Interviewer: A loop tyrosine, lying near a helix-borne phenylalanine, marks this site on TOM20, a mitochondrial import receptor subunit from Pezizomycotina fungi.

The target sequence: MPSTTPSSGVQTSTIVLATLGTLTTAAFAYAVYFDYKRRSDPAFRRSLKRQQKQLSKAAKDEAVAAEKGQKEKVRQLVDEANDEGFPTDPEKTEEYFMTEVARGEQMCQDGSDPVDAALCFYKALKVYPQPRELISIYDKTVPKPILDILAEMIAVDSSIKVSAAPESEPVE

The starting minibinder: PSRLFRIILALLLLVFRIQRKLRRAAEDGDDEEVEELRRQAREAQRAAHEAADAFVEEAEDND

The predicted pose of the binder on its target:
């Protein structure tokens, strides 16, 4: 794309003319389509089909990019939580679990960001002695949007053993 | 809903404490206490699941 020096005033008029040109082109395309409705033109149908594919691909690419942005935020939050660390003292671990579960539930009630609520439940899961059992309770009690984000956090953190945990790595 | 959540939380904390006792009993080699604590943990977990099921059913029956 060539680099252009911006021109004041002319650039504004060019944007307005481009907008009107787009509307005129759309109206003309509809008129041509209307005129060819009785007699299909394969070339016109192929062109319109390719336009729809490009628009559908652009919408898909935006959705993929938004999903990637959320996954990166989830990974960053998980990494930050692990860098902060979790209590190792058994009494402090119980208190931490209670606090994070209660905070997550409060966030569900006041309509906080689902990512923040999921992080609280993730932190509580990290300190719970039987994560598989806690996930079963979460599955019944946590709203689906938050549960989906929590599942992403669990997937990012391979140290959580929810099912057939890898008991031994083939290191030797 | 808030009441049932507190019951669920209390049962999860009970499991937490039972698992601590279970670890100590296993370190002491007290196999009978380990088995009893495993039974208690299973019952607490079952009670937590029943409370979660009641939470779902109460939401459905709420009129």
């Amino acid at each position: 794309m060539p680099s252009t020096t911006p021109s004041s005033g002319v650039q504004t008029s060019t944007i307005v003319l481009a907008t009107l040109g787009t509307l005129t082109t759309a109206a003309f395309a509809y008129a041509v389509y209307f005129d060819y409705k009785r007699r299909s033109d394969p070339a016109f149908r192929r062109s319109l089909k390719r336009q729809q594919k490009q628009l559908s691909k652009a919408a898909k690419d935006e959705a993929v990019a938004a999903e990637k942005g959320q996954k990166e935020k989830v990974r960053q939050l998980v990494d930050e939580a692990n860098d902060e660390g979790f209590p190792t003292d058994p009494e402090k671990t119980e208190e931490y679990f209670m606090t994070e579960v209660a905070r997550g539930e409060q966030m569900c009630q006041d309509g906080s960001d689902p990512v923040d609520a999921a992080l609280c439940f993730y932190k509580a899961l990290k300190v719970y002695p039987q994560p598989r059992e806690l996930i079963s309770i979460y599955d019944k009690t946590v709203p689906k949007p938050i549960l989906d984000i929590l599942a992403e956090m669990i997937a990012v953190d391979s140290s959580i053993k929810v099912s057939a945990a890898p008991e031994s790595e083939p290191v030797e | 809903p808030s009441r049932l959540f507190r019951i669920i939380l209390a049962l999860l904390l009970l499991v937490f404490r039972i698992q601590r006792k279970l670890r100590r009993a296993a370190e002491d080699g007290d196999d009978e206490e380990v088995e009893e604590l495993r039974r208690q943990a299973r019952e607490a977990q079952r009670a937590a699941h029943e409370a979660a099921d009641a939470f779902v059913e109460e939401a459905e029956d709420n009129d």

How does it sit?

Designer: Its first helix lies across target Phe97 and Tyr128, and its second passes Ile137 and Lys140. Every structure and binding effect here is computed, not measured. Changes are always to the binder, contacts numbered 90 and above are the target's, and the parent is the best design so far.

Interviewer: Binder Phe16 rests on Thr93, Glu94, Phe97 and Val127 to Pro129, Ala52 on Lys140, and Phe55 on Thr141. Any benefit from F16T+A52G+F55Y?

Designer: None. It's a predicted liability, with no reliable pose. Threonine may underfill the hollow, and glycine may weaken the helix.

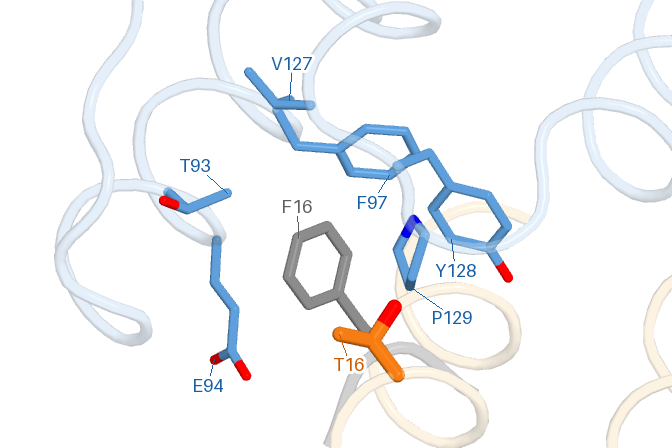
F16T near Phe97 and Tyr128, with the old side chain gray, the new orange and target residues blue. Only one of the repeated predictions is pictured each time, with dashes for its possible hydrogen bonds; the text follows the consensus of the predictions, so the two can differ.

Interviewer: Val15 touches Tyr128, Gln19 meets Pro129 and Gln130, and Gln45 hydrogen-bonds to Gln130. Rate V15A+Q19V+Q45N.

Designer: Beneficial, the model suggests, and it becomes the parent. Ala15 only grazes Tyr128, while Val19 and Asn45 keep their predecessors' partners. Binder Phe5 adds Ala102 and Leu9 adds Met98, so smaller side chains may let the helix settle closer.

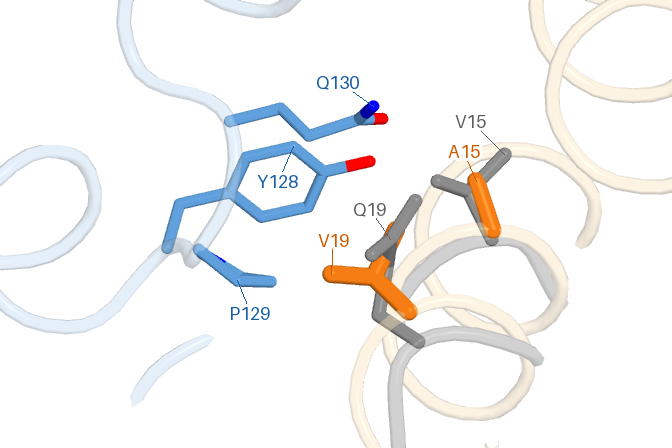
Q19V and V15A beside Tyr128, Pro129 and Gln130.

Interviewer: Ala48 brushes Ile137, and Ala52 meets Lys140. Would A48T+A52G bind any differently?

Designer: Yes, more weakly in the prediction, with no dependable placement. Both replacements suit a helix less well than alanine, which may explain it.

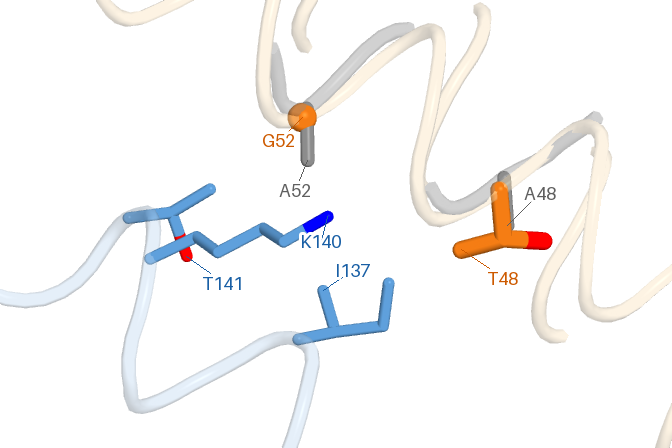
A52G and A48T overlaid on the earlier pose, by Ile137, Lys140 and Thr141.

Interviewer: Arg20 touches Pro90 and salt-bridges Glu94. His49 lies on Ile137 and hydrogen-bonds to Ser136 and Lys140. Is R20K+H49D better or worse?

Designer: Predicted worse than the parent. Lys20 keeps the bridge and adds a hydrogen bond to Pro90's backbone. Asp49 pairs with Lys140 but leaves Ser136 and Ile137, and the charge pair may not repay that loss.

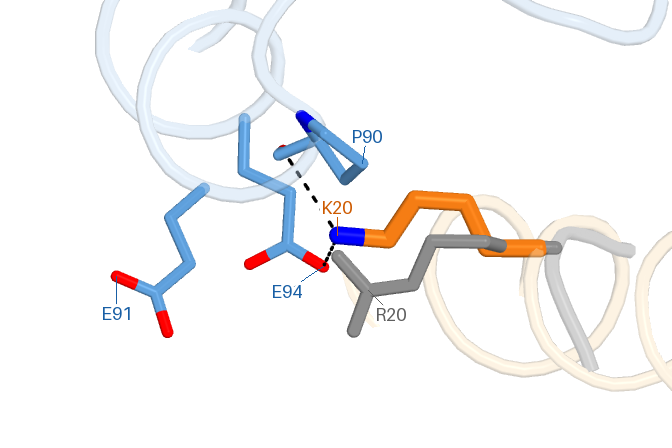
R20K beside Pro90, Glu91 and Glu94.

Interviewer: Phe16 sits between Phe97 and the Tyr128 loop, while Arg38 has no steady partner. Does F16H+R38Y enhance binding?

Designer: No, predicted binding falls sharply, and the pose is uncertain. A polar ring probably suits this largely greasy hollow poorly.

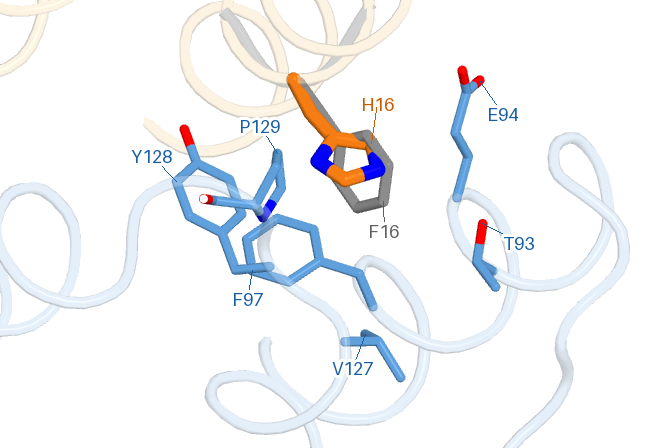
F16H overlaid on the earlier pose, by Phe97, Tyr128 and Pro129.

Interviewer: With Phe16 in that hollow and Phe55 on Thr141, would F16M+F55Y lose grip?

Designer: No, its modelled grip tightens, making it the parent. Met16 keeps Glu94, Phe97, Tyr128 and Pro129, while Tyr55's hydroxyl hydrogen-bonds to Glu105. Either a flexible hydrophobic fit or the new bond could be responsible.

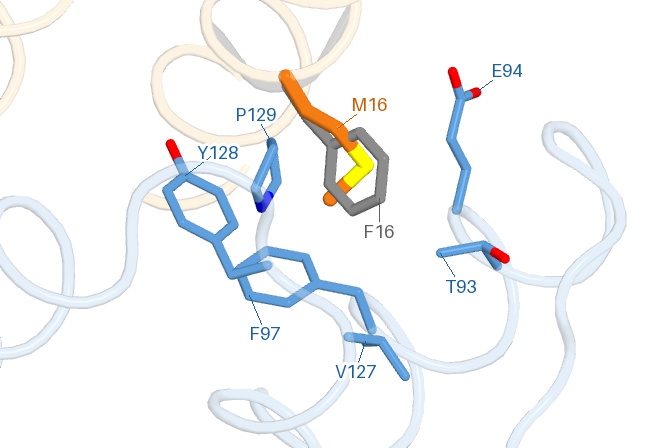
F16M among Glu94, Phe97, Tyr128 and Pro129.

Interviewer: Met16 holds those contacts, and His49 packs against Ser136, Ile137 and Lys140. Any benefit from M16F+H49N?

Designer: None. It's predicted to be a serious liability. Phe16 regains Thr93 and Val127, so broader contact is no guarantee. Asn49 keeps the hydrogen bonds but packs only against Ile137. Losing histidine's ring may matter, as may losing methionine.

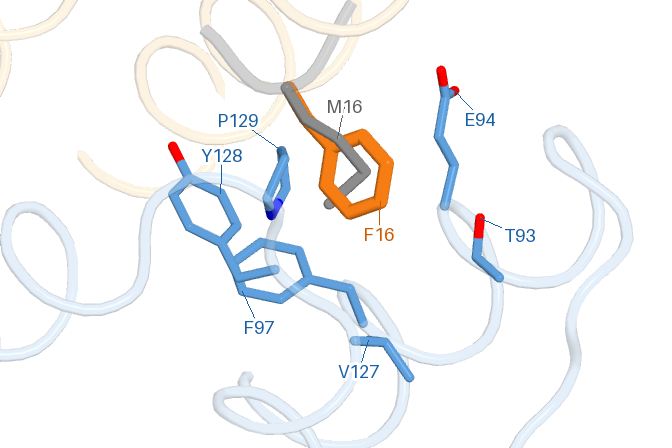
M16F among Thr93, Phe97, Val127 and Tyr128.

Interviewer: Leu13 touches Glu94 and Phe97, and Glu60 has no lasting contact. Rate L13V+E60A.

Designer: Likely beneficial, by the prediction, so it's the new parent. Val13 keeps both partners and meets Met98. A compact side chain may nest better against that target helix, though removing Glu60's charge could contribute.

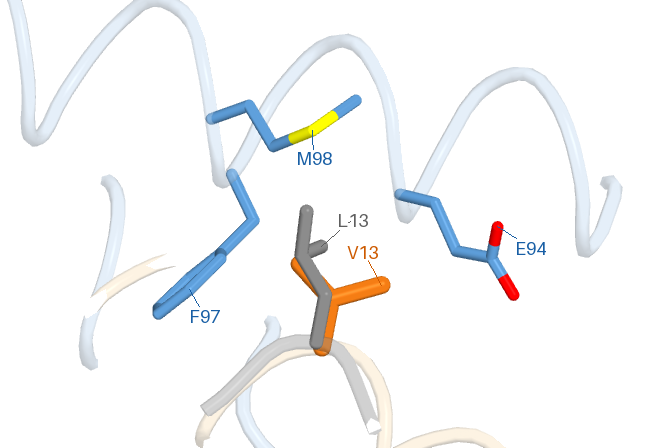
L13V against Glu94, Phe97 and Met98.

Interviewer: Leu12 contacts Phe97, Tyr128 and Leu134, with a backbone hydrogen bond to Tyr128. Arg20 bridges to Glu94. Would L12Y+R20L bind differently?

Designer: Yes, far more weakly as modelled, with no trustworthy pose. Tyrosine may crowd the pocket, and leucine cannot form a salt bridge.

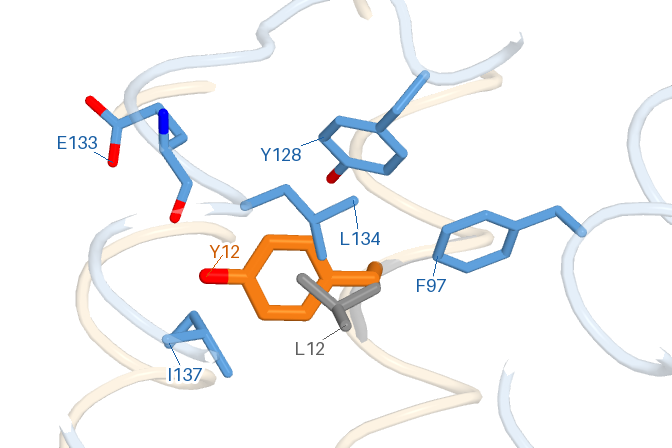
L12Y overlaid on the earlier pose, by Phe97, Tyr128 and Leu134.

Interviewer: Neither Ala41 nor Ala59 steadily touches the target. Is A41L+A59L better or worse?

Designer: Predicted better, and carried forward. Leu41 reaches Gln130, and Leu59 skims Gln109. The longer side chains plausibly cover more surface at the interface's edges.

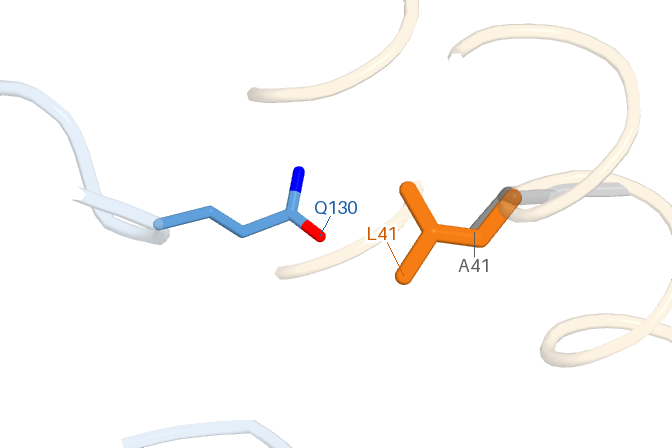
A41L near Gln130, with the old binder overlaid on the new pose.

Interviewer: His49 bonds to Ser136 and Lys140, and Asp53 salt-bridges Lys140. Does H49R+D53E enhance binding?

Designer: No, computed binding is essentially unaltered, so the parent stays. Arg49 trades those bonds for a salt bridge to Glu133 and still covers Ile137, perhaps an even exchange. Glu53 preserves the Lys140 bridge.

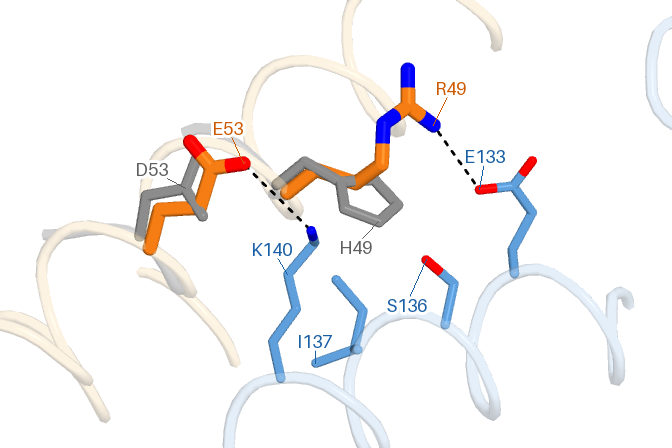
H49R and D53E near Glu133, Ser136, Ile137 and Lys140.

Interviewer: Val19 meets Pro129 and Gln130, Val56 meets Thr141, and Leu59 skims Gln109. Would V19N+V56A+L59A lose grip?

Designer: No, its predicted grip stays about level, and it isn't kept. Asn19 retains only Pro129, Ala56 grazes Lys140, and Ala59 loses touch. Gains elsewhere, including binder Leu12 on Leu134, may compensate.

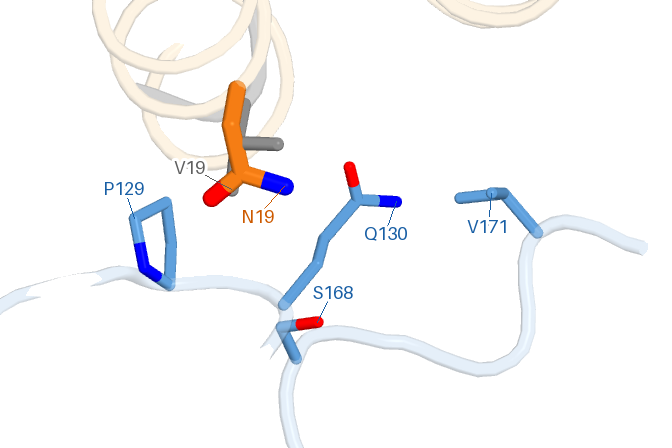
V19N near Pro129, Gln130, Ser168 and Val171.

Interviewer: Val13 rests on Glu94 and Met98, Ala52 on Ile137, and Glu57 on nothing steadily. Any benefit from V13M+A52E+E57D?

Designer: None. The model makes it a major liability. Met13 also touches Phe97, and Glu52 meets Ile137, Lys140 and Thr141 without a salt bridge. Wedging an unpaired charge there could be costly, though the changes aren't separated.

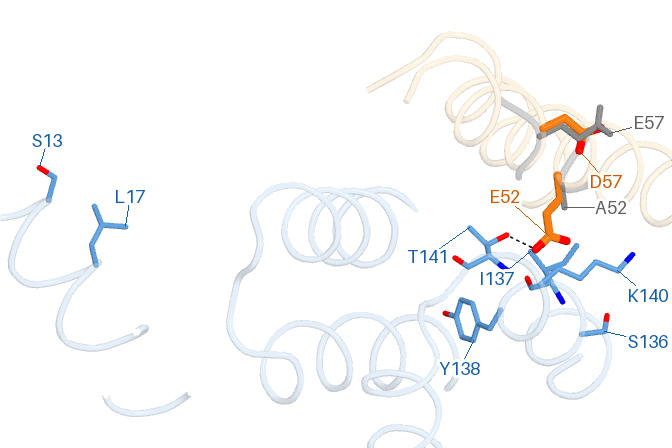
A52E and E57D, with target Ile137, Lys140 and Thr141.

Interviewer: Phe5 covers Val101, Ala102 and Glu105, and Leu9 covers Met98 and Val101. Rate F5H+L9E.

Designer: Very harmful, the prediction says. His5 hydrogen-bonds to Glu105 but leaves Val101 and Ala102, and Glu9 keeps only Val101. This nonpolar patch probably needs hydrophobic cover.

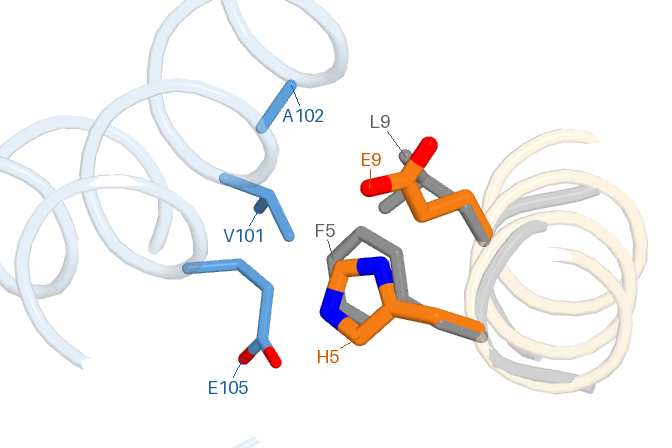
F5H and L9E by Val101, Ala102 and Glu105, with the old binder overlaid on the new pose.

Interviewer: Ile7 and Glu36 lack steady contacts, while Val56 touches Thr141. Would I7R+E36R+V56A bind differently?

Designer: Yes, more strongly as computed, and it takes over as parent. Neither arginine finds a steady partner, and Ala56 only brushes Lys140. Binder His49 gains a hydrogen bond to Glu133, and Leu12 regains Leu134. V56A also appeared in a neutral trial, so the cause is unclear.

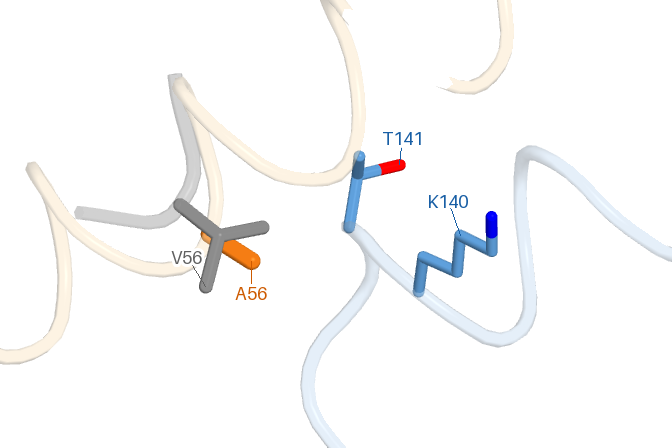
V56A beside Lys140 and Thr141.

Interviewer: Asp31 has no steady partner, Leu41 meets Gln130, and Tyr55 bonds to Glu105 while touching Thr141. Is D31E+L41I+Y55D better or worse?

Designer: Predicted much worse. Ile41 hardly reaches Gln130, and Asp55 just grazes Thr141. Aspartate loses the ring and its hydrogen bond, and may repel Glu105.

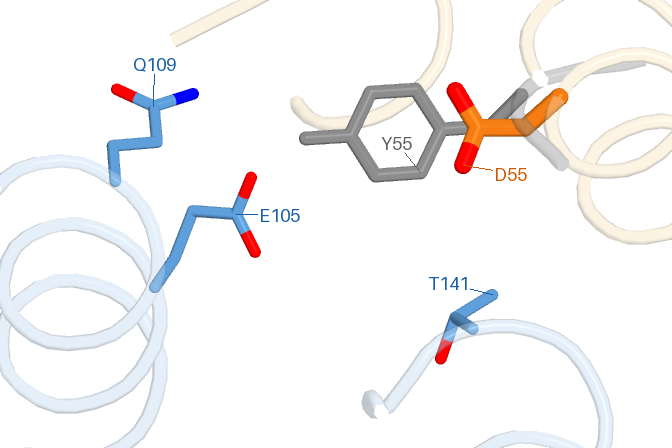
Y55D near Glu105, Gln109 and Thr141.

Interviewer: Ile8 brushes Ile137 and Thr141, while Leu22 and Glu35 have no steady contacts. Does I8M+L22I+E35R enhance binding?

Designer: No, modelled binding is about unchanged, so the parent stands. Met8 touches just as lightly and the others stay clear, suggesting tolerant positions.

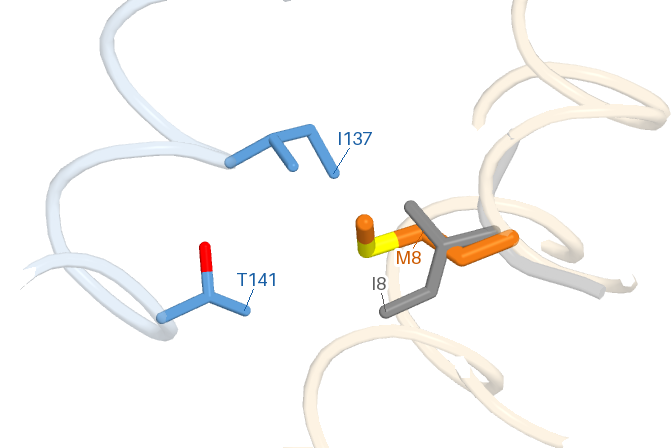
I8M near Ile137 and Thr141.

Interviewer: Which design is best overall?

Designer: The one completed by I7R+E36R+V56A, predicted to bind far better than the start, with a confidently modelled interface.

Its sequence: PSRLFRRILALLVLAMRIVRKLRRAAEDGDDEEVERLRRQLREANRAAHEAADAYAEELADND

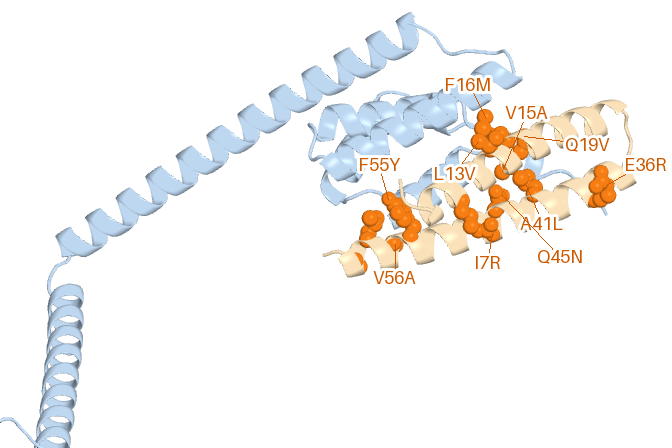
The final complex, target pale blue and binder pale orange, with side chains that differ from the start as orange spheres.

Interviewer: What does this target want from a binder?

Designer: The predictions favor a hydrophobic stripe on the first helix: Phe5 and Leu9 over target Val101, Leu12 and Met16 between Phe97 and Tyr128, and compact Val13 by Met98. Beside it, they favor positive residues at binder positions 17 and 20 for Glu94.

On the second helix, they favor Leu41 and Asn45 at Gln130, and histidine or arginine at 49 to cover Ile137 while making polar bonds. Small Ala52, an acid at 53 for Lys140, and Tyr55 for Glu105 complete that face.

They disfavor polar residues at 5, 9 and 16, tyrosine at 12, glycine or glutamate at 52, and aspartate at 49 or 55. Every trial combines changes, so each preference remains an inference.